A lone phenylalanine lies among the helical residues that form most of the site considered here, with aliphatic and charged side chains for neighbors and short stretches of strand and loop nearby. The target is a DUF1330 domain-containing protein from Chloroflexota, possibly a single domain of it, and the binder is an antibody Fv. All structures and binding effects described here are computed, and none is measured.

Target sequence: MSSLYELKYDELLAEFDRYVIEHPEFVSQVPDGALIVLVDNNDPEFSRHSLDISRRYHLHDDTPDRPVVYVDVGELAPARSRLIRPRVVSAPIQLAHV

Starting binder: VH: QVQLQQSGAELVRPGTSVKISCKASGYSFPDARTGWVKQRPGHGLEWIGDIFPLFDLANYNEKFKGKATLTADTSSSTAYMQLSSLTSEDSAVYFCATRLLIKQYWGQGTTLTVSS VL: DIQMTQSSSSFSVSLGDRTTITCKASEDVVIMMAWFQQKPGNAPRLLISGTSHLNTGVPSRFSGSGSGKDYTLSITSLQTEDVATYYCQQYLKPTGTFGGGTKLEIK

Backbone model:
């Protein structure tokens, strides 16, 4: 079962991929062949995990001088509510993997 | 310098399974999705699914759930697709692919022939 | 799933001519449209993403346009190396779907 960190990273990577396709000028800020690490300045725990994972994989990289670029994902656009007649129910307890 | 090298052509009998490999080089394999595409003559291109190797997270086209299983070995920088319960409709060329920013890289294709 | 329809499966054009290839989506794909070129024996090659953004190394005689459900790929001053099959792909949904392809031939 994937951790909350892994699920968040996967979602942000998909959003980053879409952003780059829509904004190809962004590519000029990234050195060729760079390893891209997503961070979130509003979520220090997420960012710490991203840094820890980047360090582990950097040692096994087949390109020893590969640049590493950190991309702060910034703020997500506000979601608009599409709810119709929401109701209060028993609050589920969701256990986070720690 | 980025390369995706796929395993060779396969000739197999119906009802068996096959595993196609896609070895990556020239980029950080765990940090990029590897996608898989099916192409039959006259049927165009069909997306099968992709895998994010770092977290072993696979996404599948609903049409291929139960047919395809995507895995990855980060230590060898190799993605795998297993196709099960093969029929003649599975005869196709299969491609792996990755996107690094705006650039796409594709493997050379693996021809699978399912024949009685 | 979003269905992508390329109305012509093939057609022939003369060298130097302009041609267009069309793609219709079953629902609005919000310009999340890509075009690929594929020659026999080769993997597909990305030409255009985001409806109109030329991929690096793609000649400027290729262009794309469209919105909503209707998209086009245009090739001006057709060259011999442009003989290929062309596919559209929507990527609005993660399970991106391809059109059936349009084969371009020289008279």
């Amino acid at each position: 079962m994937s951790s909350l960190y892994e699920l968040k990273y996967d979602e942000l990577l998909a959003e980053f991929d879409r952003y780059v396709i829509e904004h190809p000028e962004f590519v000029s800020q990234v050195p060729d062949g760079a390893l891209i690490v997503l961070v979130d300045n509003n979520d220090p725990e997420f960012s710490r995990h991203s840094l820890d994972i980047s360090r582990r994989y950097h040692l096994h990289d087949d390109t020893p001088d590969r640049p590493v670029v950190y991309v702060d994902v910034g703020e997500l656009a506000p979601a608009r509510s599409r709810l119709i007649r929401p109701r209060v129910v028993s609050a589920p307890i969701q256990l986070a993997h720690v | 310098q980025v390369q995706l090298q796929q395993s060779g052509a396969e000739l197999v009998r119906p009802g068996t399974s096959v595993k196609i490999s896609c070895k990556a080089s020239g980029y950080s394999f765990p940090d990029a999705r590897t996608g898989w595409v099916k192409q039959r003559p006259g049927h165009g291109l069909e997306w099968i699914g992709d895998i994010f190797p770092l977290f072993d997270l696979a996404n599948y086209n609903e049409k291929f759930k139960g047919k395809a299983t995507l895995t990855a070995d980060t230590s060898s920088s190799t993605a795998y697709m297993q196709l099960s319960s093969l029929t003649s409709e599975d005869s196709a060329v299969y491609f792996c692919a990755t996107r690094l920013l705006i650039k796409q890289y594709w493997g050379q294709g693996t021809t699978l022939t399912v024949s009685s | 799933d979003i269905q992508m329809t390329q109305s012509s499966s093939s057609f022939s054009v003369s060298l130097g001519d302009r041609t267009t290839i069309t793609c219709k989506a079953s629902e609005d794909v919000v310009i999340m449209m890509a075009w690929f070129q594929q020659k026999p024996g080769n993997a597909p090659r990305l030409l255009i993403s985001g409806t109109s953004h030329l991929n690096t190394g793609v000649p400027s005689r290729f262009s794309g346009s469209g919105s909503g459900k209707d998209y086009t790929l245009s090739i001006t001053s057709l060259q011999t190396e442009d003989v290929a099959t062309y596919y559209c792909q929507q990527y609005l949904k993660p399970t991106g779907t391809f059109g059936g392809g349009t084969k371009l031939e020289i008279k």

Numbering runs sequentially along each chain. Binder residues are marked heavy or light, and all others belong to the target. Each mutant is built on the best design so far, called the reference. The first reference is the starting binder, which the model cannot place reliably on the target.

Heavy S28N, D31N and I102L with light V30G yield a binder predicted to be tighter, and it becomes the reference. A defined interface appears. In CDR-H1, heavy N28 lies against target L35 and Y57 and hydrogen-bonds to target D61, while heavy N31 bonds to the backbone of target I36. Neutral amides suit a strand edge that offers backbone partners beside nonpolar side chains. In CDR-H3, heavy L102 settles on target V20, I21, P24 and V27. Light G30 makes no lasting contact, and no single substitution can claim the gain.

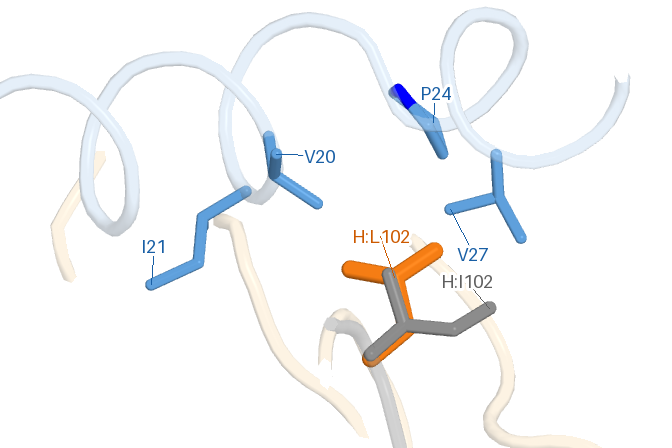
Heavy I102L beside target V20, I21, P24 and V27, with the old side chain gray, the new one orange and target residues blue. In every panel, a dashed line is a polar contact in that particular model; the description keeps to bonds found in a majority of the models.

The predicted effect of heavy Y27F, R33V and L57Y with light I31R is severely detrimental. The binder loses its defined position. In the reference, heavy R33 of CDR-H1 forms a salt bridge with target D10 and a hydrogen bond to its backbone, and valine can supply neither. That is a plausible cause, though heavy L57 on target D10 and light I31 on target E22 are replaced too.

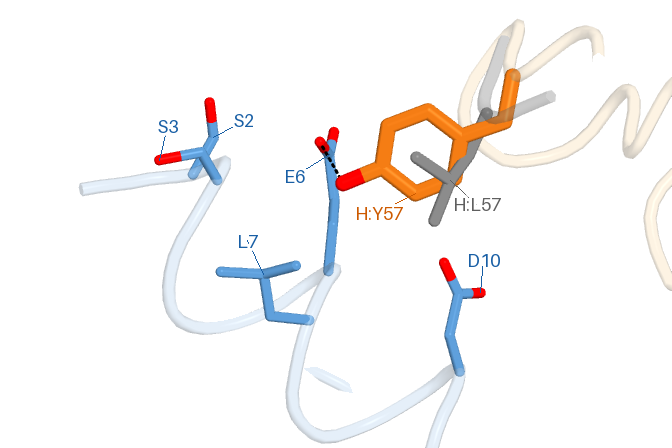
Heavy L57Y with target S2, S3, E6, L7 and D10.

Once heavy R33N and light S49G are introduced, the binder is expected to be weaker, and again it cannot be placed reliably. Light S49 is a framework residue with no steady contact, so suspicion falls on the arginine. Asparagine can donate hydrogen bonds but lacks the reach and charge to pair with target D10.

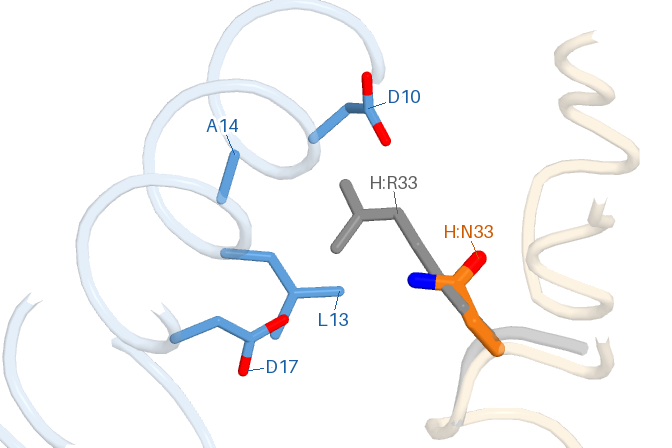
Heavy R33N with target D10, L13, A14 and D17.

The mutant with heavy P30A, F52S and R99S and light G50S falls far short of the reference in predicted binding, with no dependable binding mode. Serine removes the CDR-H2 ring that heavy F52 lays on target Y9 and L13, and alanine trims heavy P30, which meets target Y57. The other two positions only graze target I21, so lost nonpolar packing is a likely explanation.

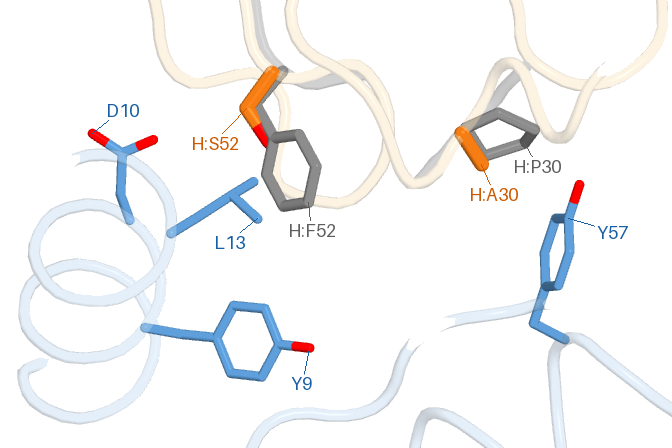
Heavy F52S and P30A with target Y9, D10, L13 and Y57.

Heavy P30F with light M32L and Y91L gives a tighter modelled binder, which becomes the reference. Heavy F30 keeps the contact with target Y57, now offering an aromatic ring. In CDR-L1, light L32 retains target R18 and E22 and adds I21, which light L91 of CDR-L3 also touches, as the tyrosine did. Better coverage of this isoleucine may contribute, but the substitutions are not tested separately.

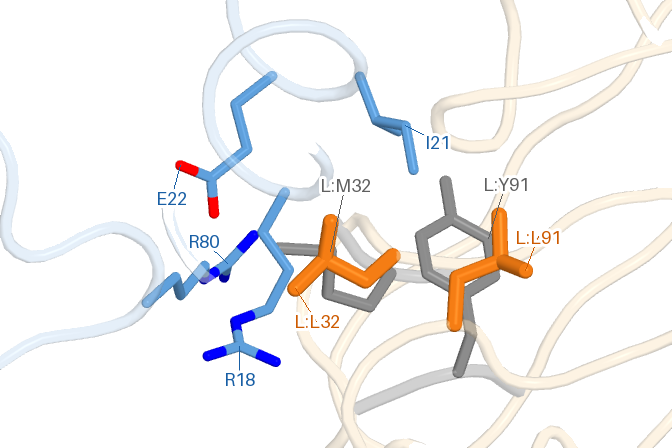
Light M32L and Y91L with target R18, I21, E22 and R80.

The computed effect of heavy A58P with light M33V and P94D is about neutral, and the reference stands. None of the original residues contacts the target steadily, and the new light D94 only brushes target A14 and R18. A salt bridge from heavy R33 to target D17 disappears with no clear net cost.

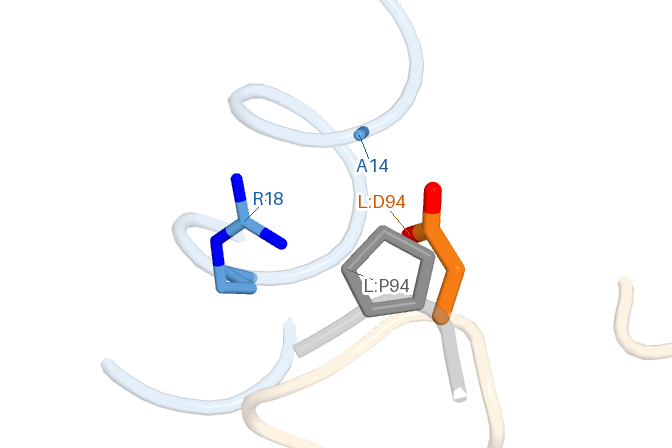
Light P94D with target A14 and R18.

With heavy Y27F and L101D and light L32R and L92G in place, predicted binding becomes much weaker and the arrangement of the complex is uncertain. Heavy L101 of CDR-H3 normally rests among target F16, V20, V27, V30 and I36, where a carboxylate would shed water without finding a partner. Light R32 also brings positive charge toward target R18, and glycine may loosen the backbone with which light L92 bonds to that arginine.

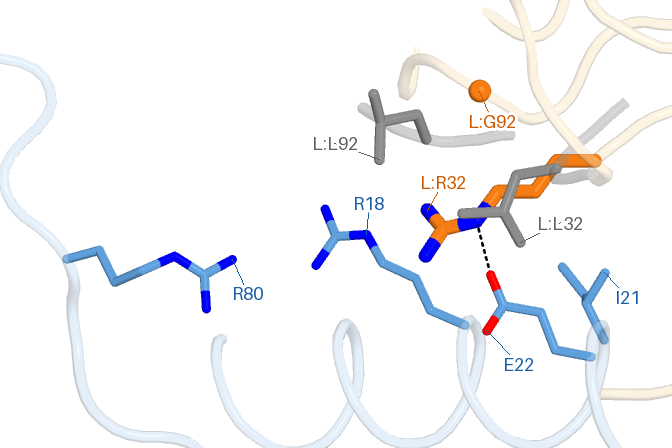
Light L32R and L92G with target R18, I21, E22 and R80.

The mutant with heavy G26Y and L102F and light H53W is predicted to underperform the reference. Heavy F102 keeps target V20, P24 and V27 but loses I21, suggesting that leucine fits this surface better. Heavy Y26 gives up the glycine's backbone hydrogen bond to target D62, and heavy L54 leaves target Y57. In CDR-L2, light W53 simply meets target P24 as histidine did.

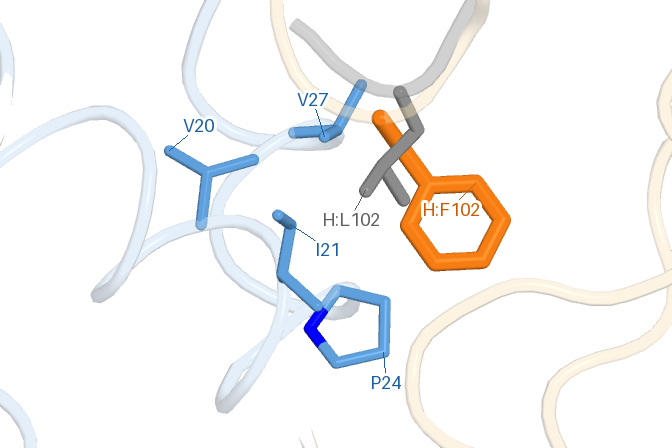
Heavy L102F with target V20, I21, P24 and V27.

Heavy Y27N and L101K with light L32E and H53K produce a far looser binder in the model, with no settled placement. The charges tried earlier at heavy 101 and light 32 are now reversed, to no benefit. Both positions normally touch nonpolar side chains, so the probable difficulty is burying a charge of either sign.

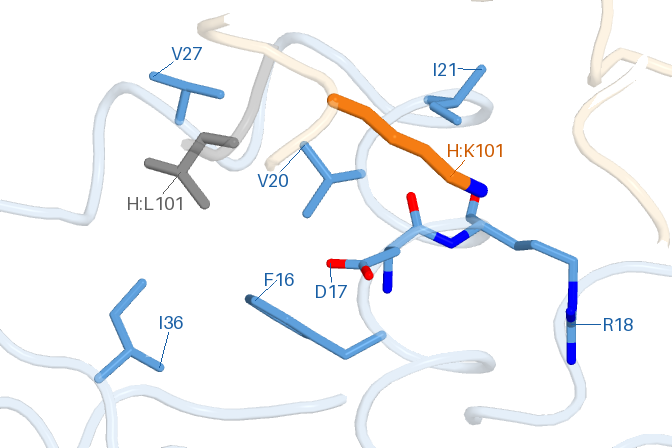
Heavy L101K, laid onto the reference's pose, with target F16, D17, R18, V20, I21, V27 and I36.

The predicted effect of heavy L57I with light V29I and G96F is favorable, and this mutant becomes the reference. In CDR-H2, heavy I57 keeps target D10 and adds E6, presumably against their carbon stems. Nearby, heavy F55 gains target I53, while heavy G26 loses its bond to target D62. Neither light substitution makes steady contact, so any contribution from them is probably indirect.

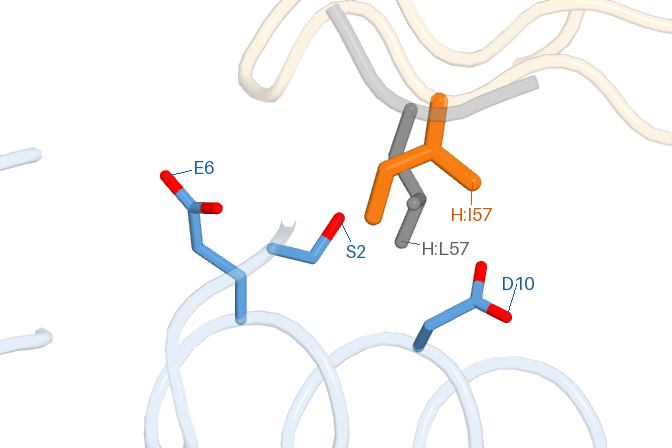
Heavy L57I with target S2, E6 and D10.

Once heavy P53L and L100I are introduced, the binder is expected to be tighter, and both are carried forward. Neither position, in CDR-H2 and CDR-H3 respectively, contacts the target steadily before or after. Yet heavy N28 gains a hydrogen bond to the backbone of target A34, and heavy F29 now lies against target Y57 and bonds to it through its own backbone, while heavy L54 releases target I53 and Y57. The loops may be resettling, but direct contacts do not explain the gain.

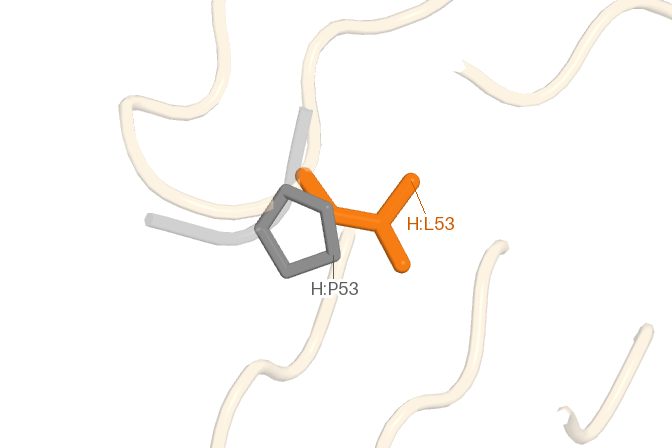
Heavy P53L, with no target residue close enough to be drawn.

The mutant with heavy F29V and L101F and light I31A trails the reference widely in computed binding. Heavy V29 still touches target Y57 but loses the backbone hydrogen bond, and light A31 gives up target E22. Heavy F101 meets the same hydrophobic residues as leucine. The ring may crowd them, although the contacts alone do not show this.

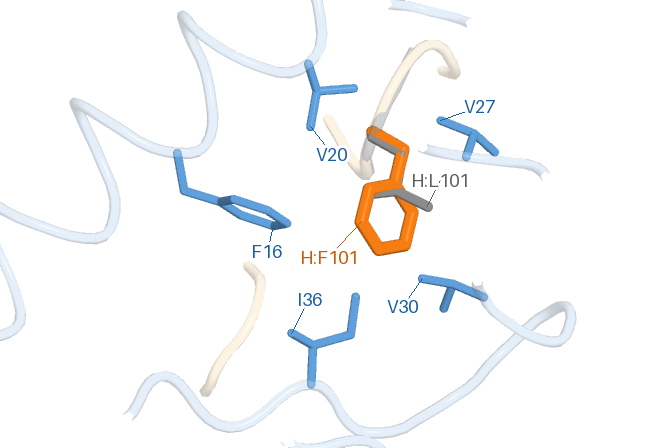
Heavy L101F with target F16, V20, V27, V30 and I36.

Heavy R33D and F55D yield a much looser predicted binder that the model cannot position. The first replaces the salt-bridge partner of target D10 with a like charge. The second removes a ring that lies on target Y5, E6, Y9 and I53. Repulsion from this acidic helix and lost packing probably act together.

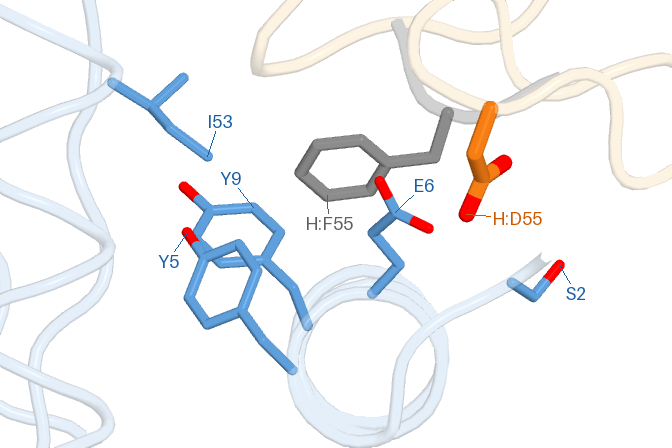
Heavy F55D with target S2, Y5, E6, Y9 and I53.

The modelled effect of heavy F29L, R33H, I57L and R99I is strongly detrimental, and no reliable complex emerges. Histidine is shorter than arginine and mostly uncharged, making it a poor partner for target D10. Heavy F29 on target Y57 and heavy I57 on target E6 and D10 change as well. Every replacement of heavy R33 has accompanied a lost binding mode, though none is made alone.

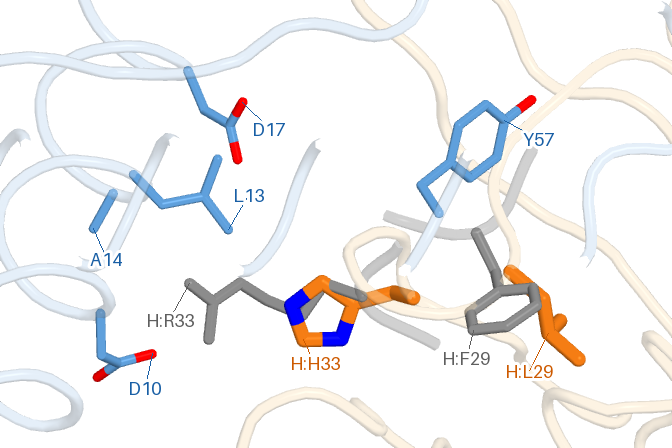
Heavy R33H and F29L with target D10, L13, A14, D17 and Y57.

Once heavy F30L and F52Y and light I31L and L32F are introduced, the binder becomes far weaker by prediction. Heavy F30 by now spans target L35, V37, I53, S54 and Y57, whereas leucine reaches only L35 and S54. This retreat may account for much of the loss. Heavy Y52 and light F32 keep their predecessors' partners, light L31 only skims target I21 and E22, and heavy N31 trades target L13 for I36.

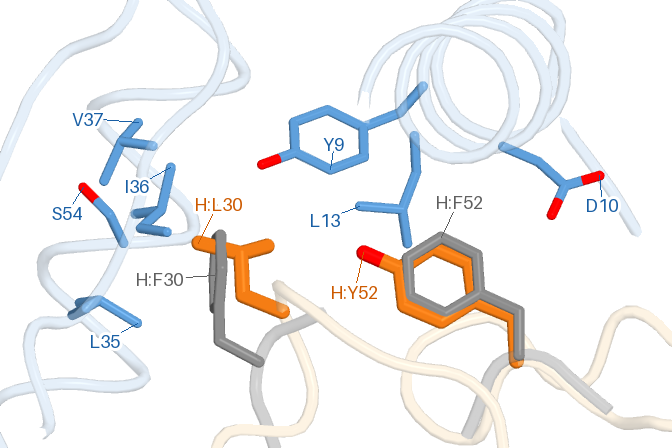
Heavy F30L and F52Y with target Y9, D10, L13, L35, I36, V37 and S54.

The mutant with heavy D56S and light L32V, L92Y and T95I is predicted to outbind the reference and replaces it. Light Y92 preserves the backbone hydrogen bond to target R18 and adds side-chain packing, as suits an aromatic ring beside an arginine. Light V32 retains target R18, I21 and E22 despite its smaller size. Heavy S56 and light I95 make no steady contact, though losing an aspartate may help when facing an acidic helix.

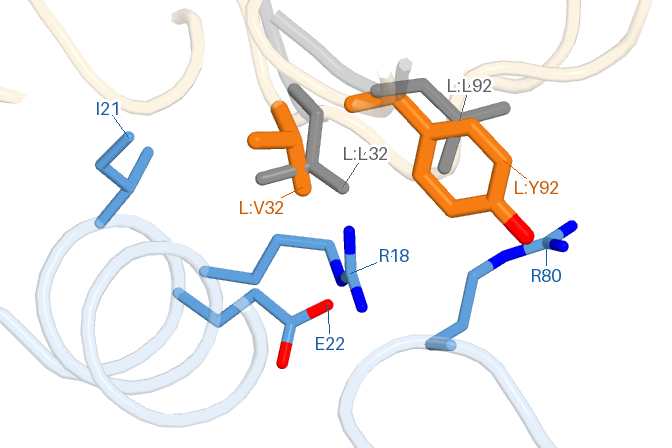
Light L32V and L92Y with target R18, I21, E22 and R80.

Heavy F30I and F52L with light M33L and H53Y give a binder expected to be looser. Heavy I30 loses target Y9, V37 and Y57, and heavy L52 also loses Y9, so the smaller aliphatic side chains seem unable to cover what the rings do. Light Y53 stays on target P24, and light L33 loses a marginal touch on target I21. Contacts from heavy R33 to target D17 and from heavy I57 to target S2 also disappear.

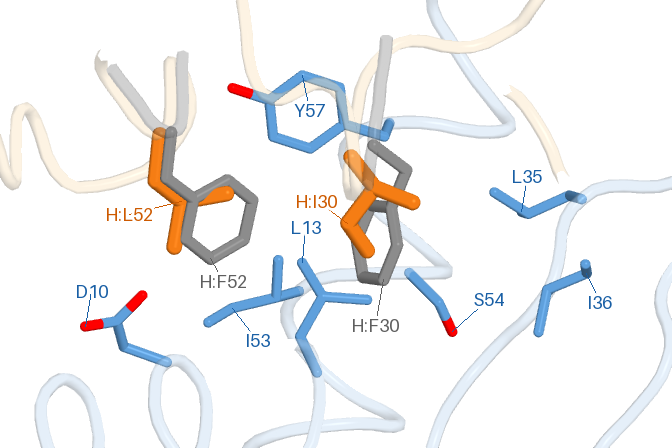
Heavy F30I and F52L with target D10, L13, L35, I36, I53, S54 and Y57.

The predicted effect of heavy F29L with light I31V is detrimental. Heavy L29 lies against target Y57 but, like valine earlier, lacks the backbone hydrogen bond, which suggests that phenylalanine helps hold CDR-H1 in shape. Light V31 exchanges a faint contact with target E22 for one with I21, and heavy I57 loses target S2.

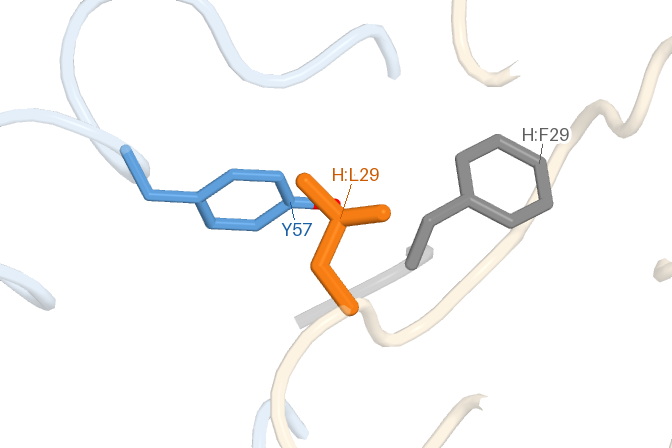
Heavy F29L with target Y57.

The best design overall is therefore the reference completed by heavy D56S and light L32V, L92Y and T95I. It is predicted to bind far better than the starting binder, through a confidently modelled interface.

Final binder: VH: QVQLQQSGAELVRPGTSVKISCKASGYNFFNARTGWVKQRPGHGLEWIGDIFLLFSIANYNEKFKGKATLTADTSSSTAYMQLSSLTSEDSAVYFCATRILLKQYWGQGTTLTVSS VL: DIQMTQSSSSFSVSLGDRTTITCKASEDIGIVMAWFQQKPGNAPRLLISGTSHLNTGVPSRFSGSGSGKDYTLSITSLQTEDVATYYCQQLYKPIFTFGGGTKLEIK

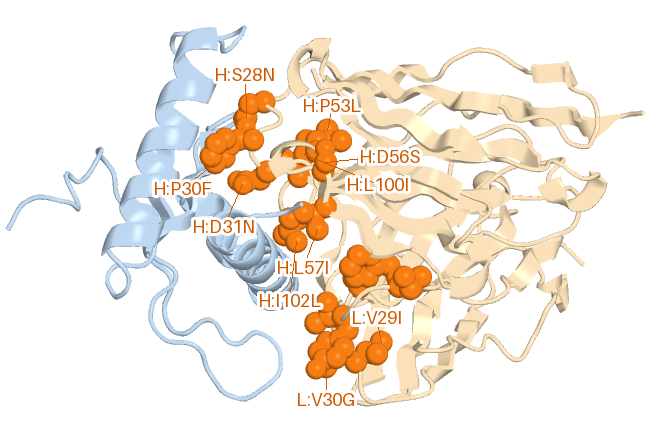
The whole final complex, with the target pale blue, the binder pale orange and the side chains that differ from the start as orange spheres.

For this target, the predictions favor broad nonpolar coverage around a well-placed positive charge. Arginine at heavy 33 pairs with target D10 and D17. Leucines at heavy 101 and 102 cover the patch around target F16, V20 and V27. Phenylalanine at heavy 30 spans target Y9, L35, V37, I53 and Y57, and those at heavy 52 and 55 also meet Y9, with isoleucine at heavy 57 beside target E6 and D10. Asparagines at heavy 28 and 31 bond to the backbone of target A34 and I36, and phenylalanine at heavy 29 accompanies a backbone bond to target Y57. Compact aliphatic residues at light 32 and 91 suit target I21, and tyrosine at light 92 suits target R18.

The predictions disfavor replacing heavy R33, shrinking the interface phenylalanines, putting rings at heavy 101 or 102, and placing charge at heavy 55, heavy 101 or light 32. Because every mutant combines substitutions, these preferences remain inferences, best supported where several mutants agree.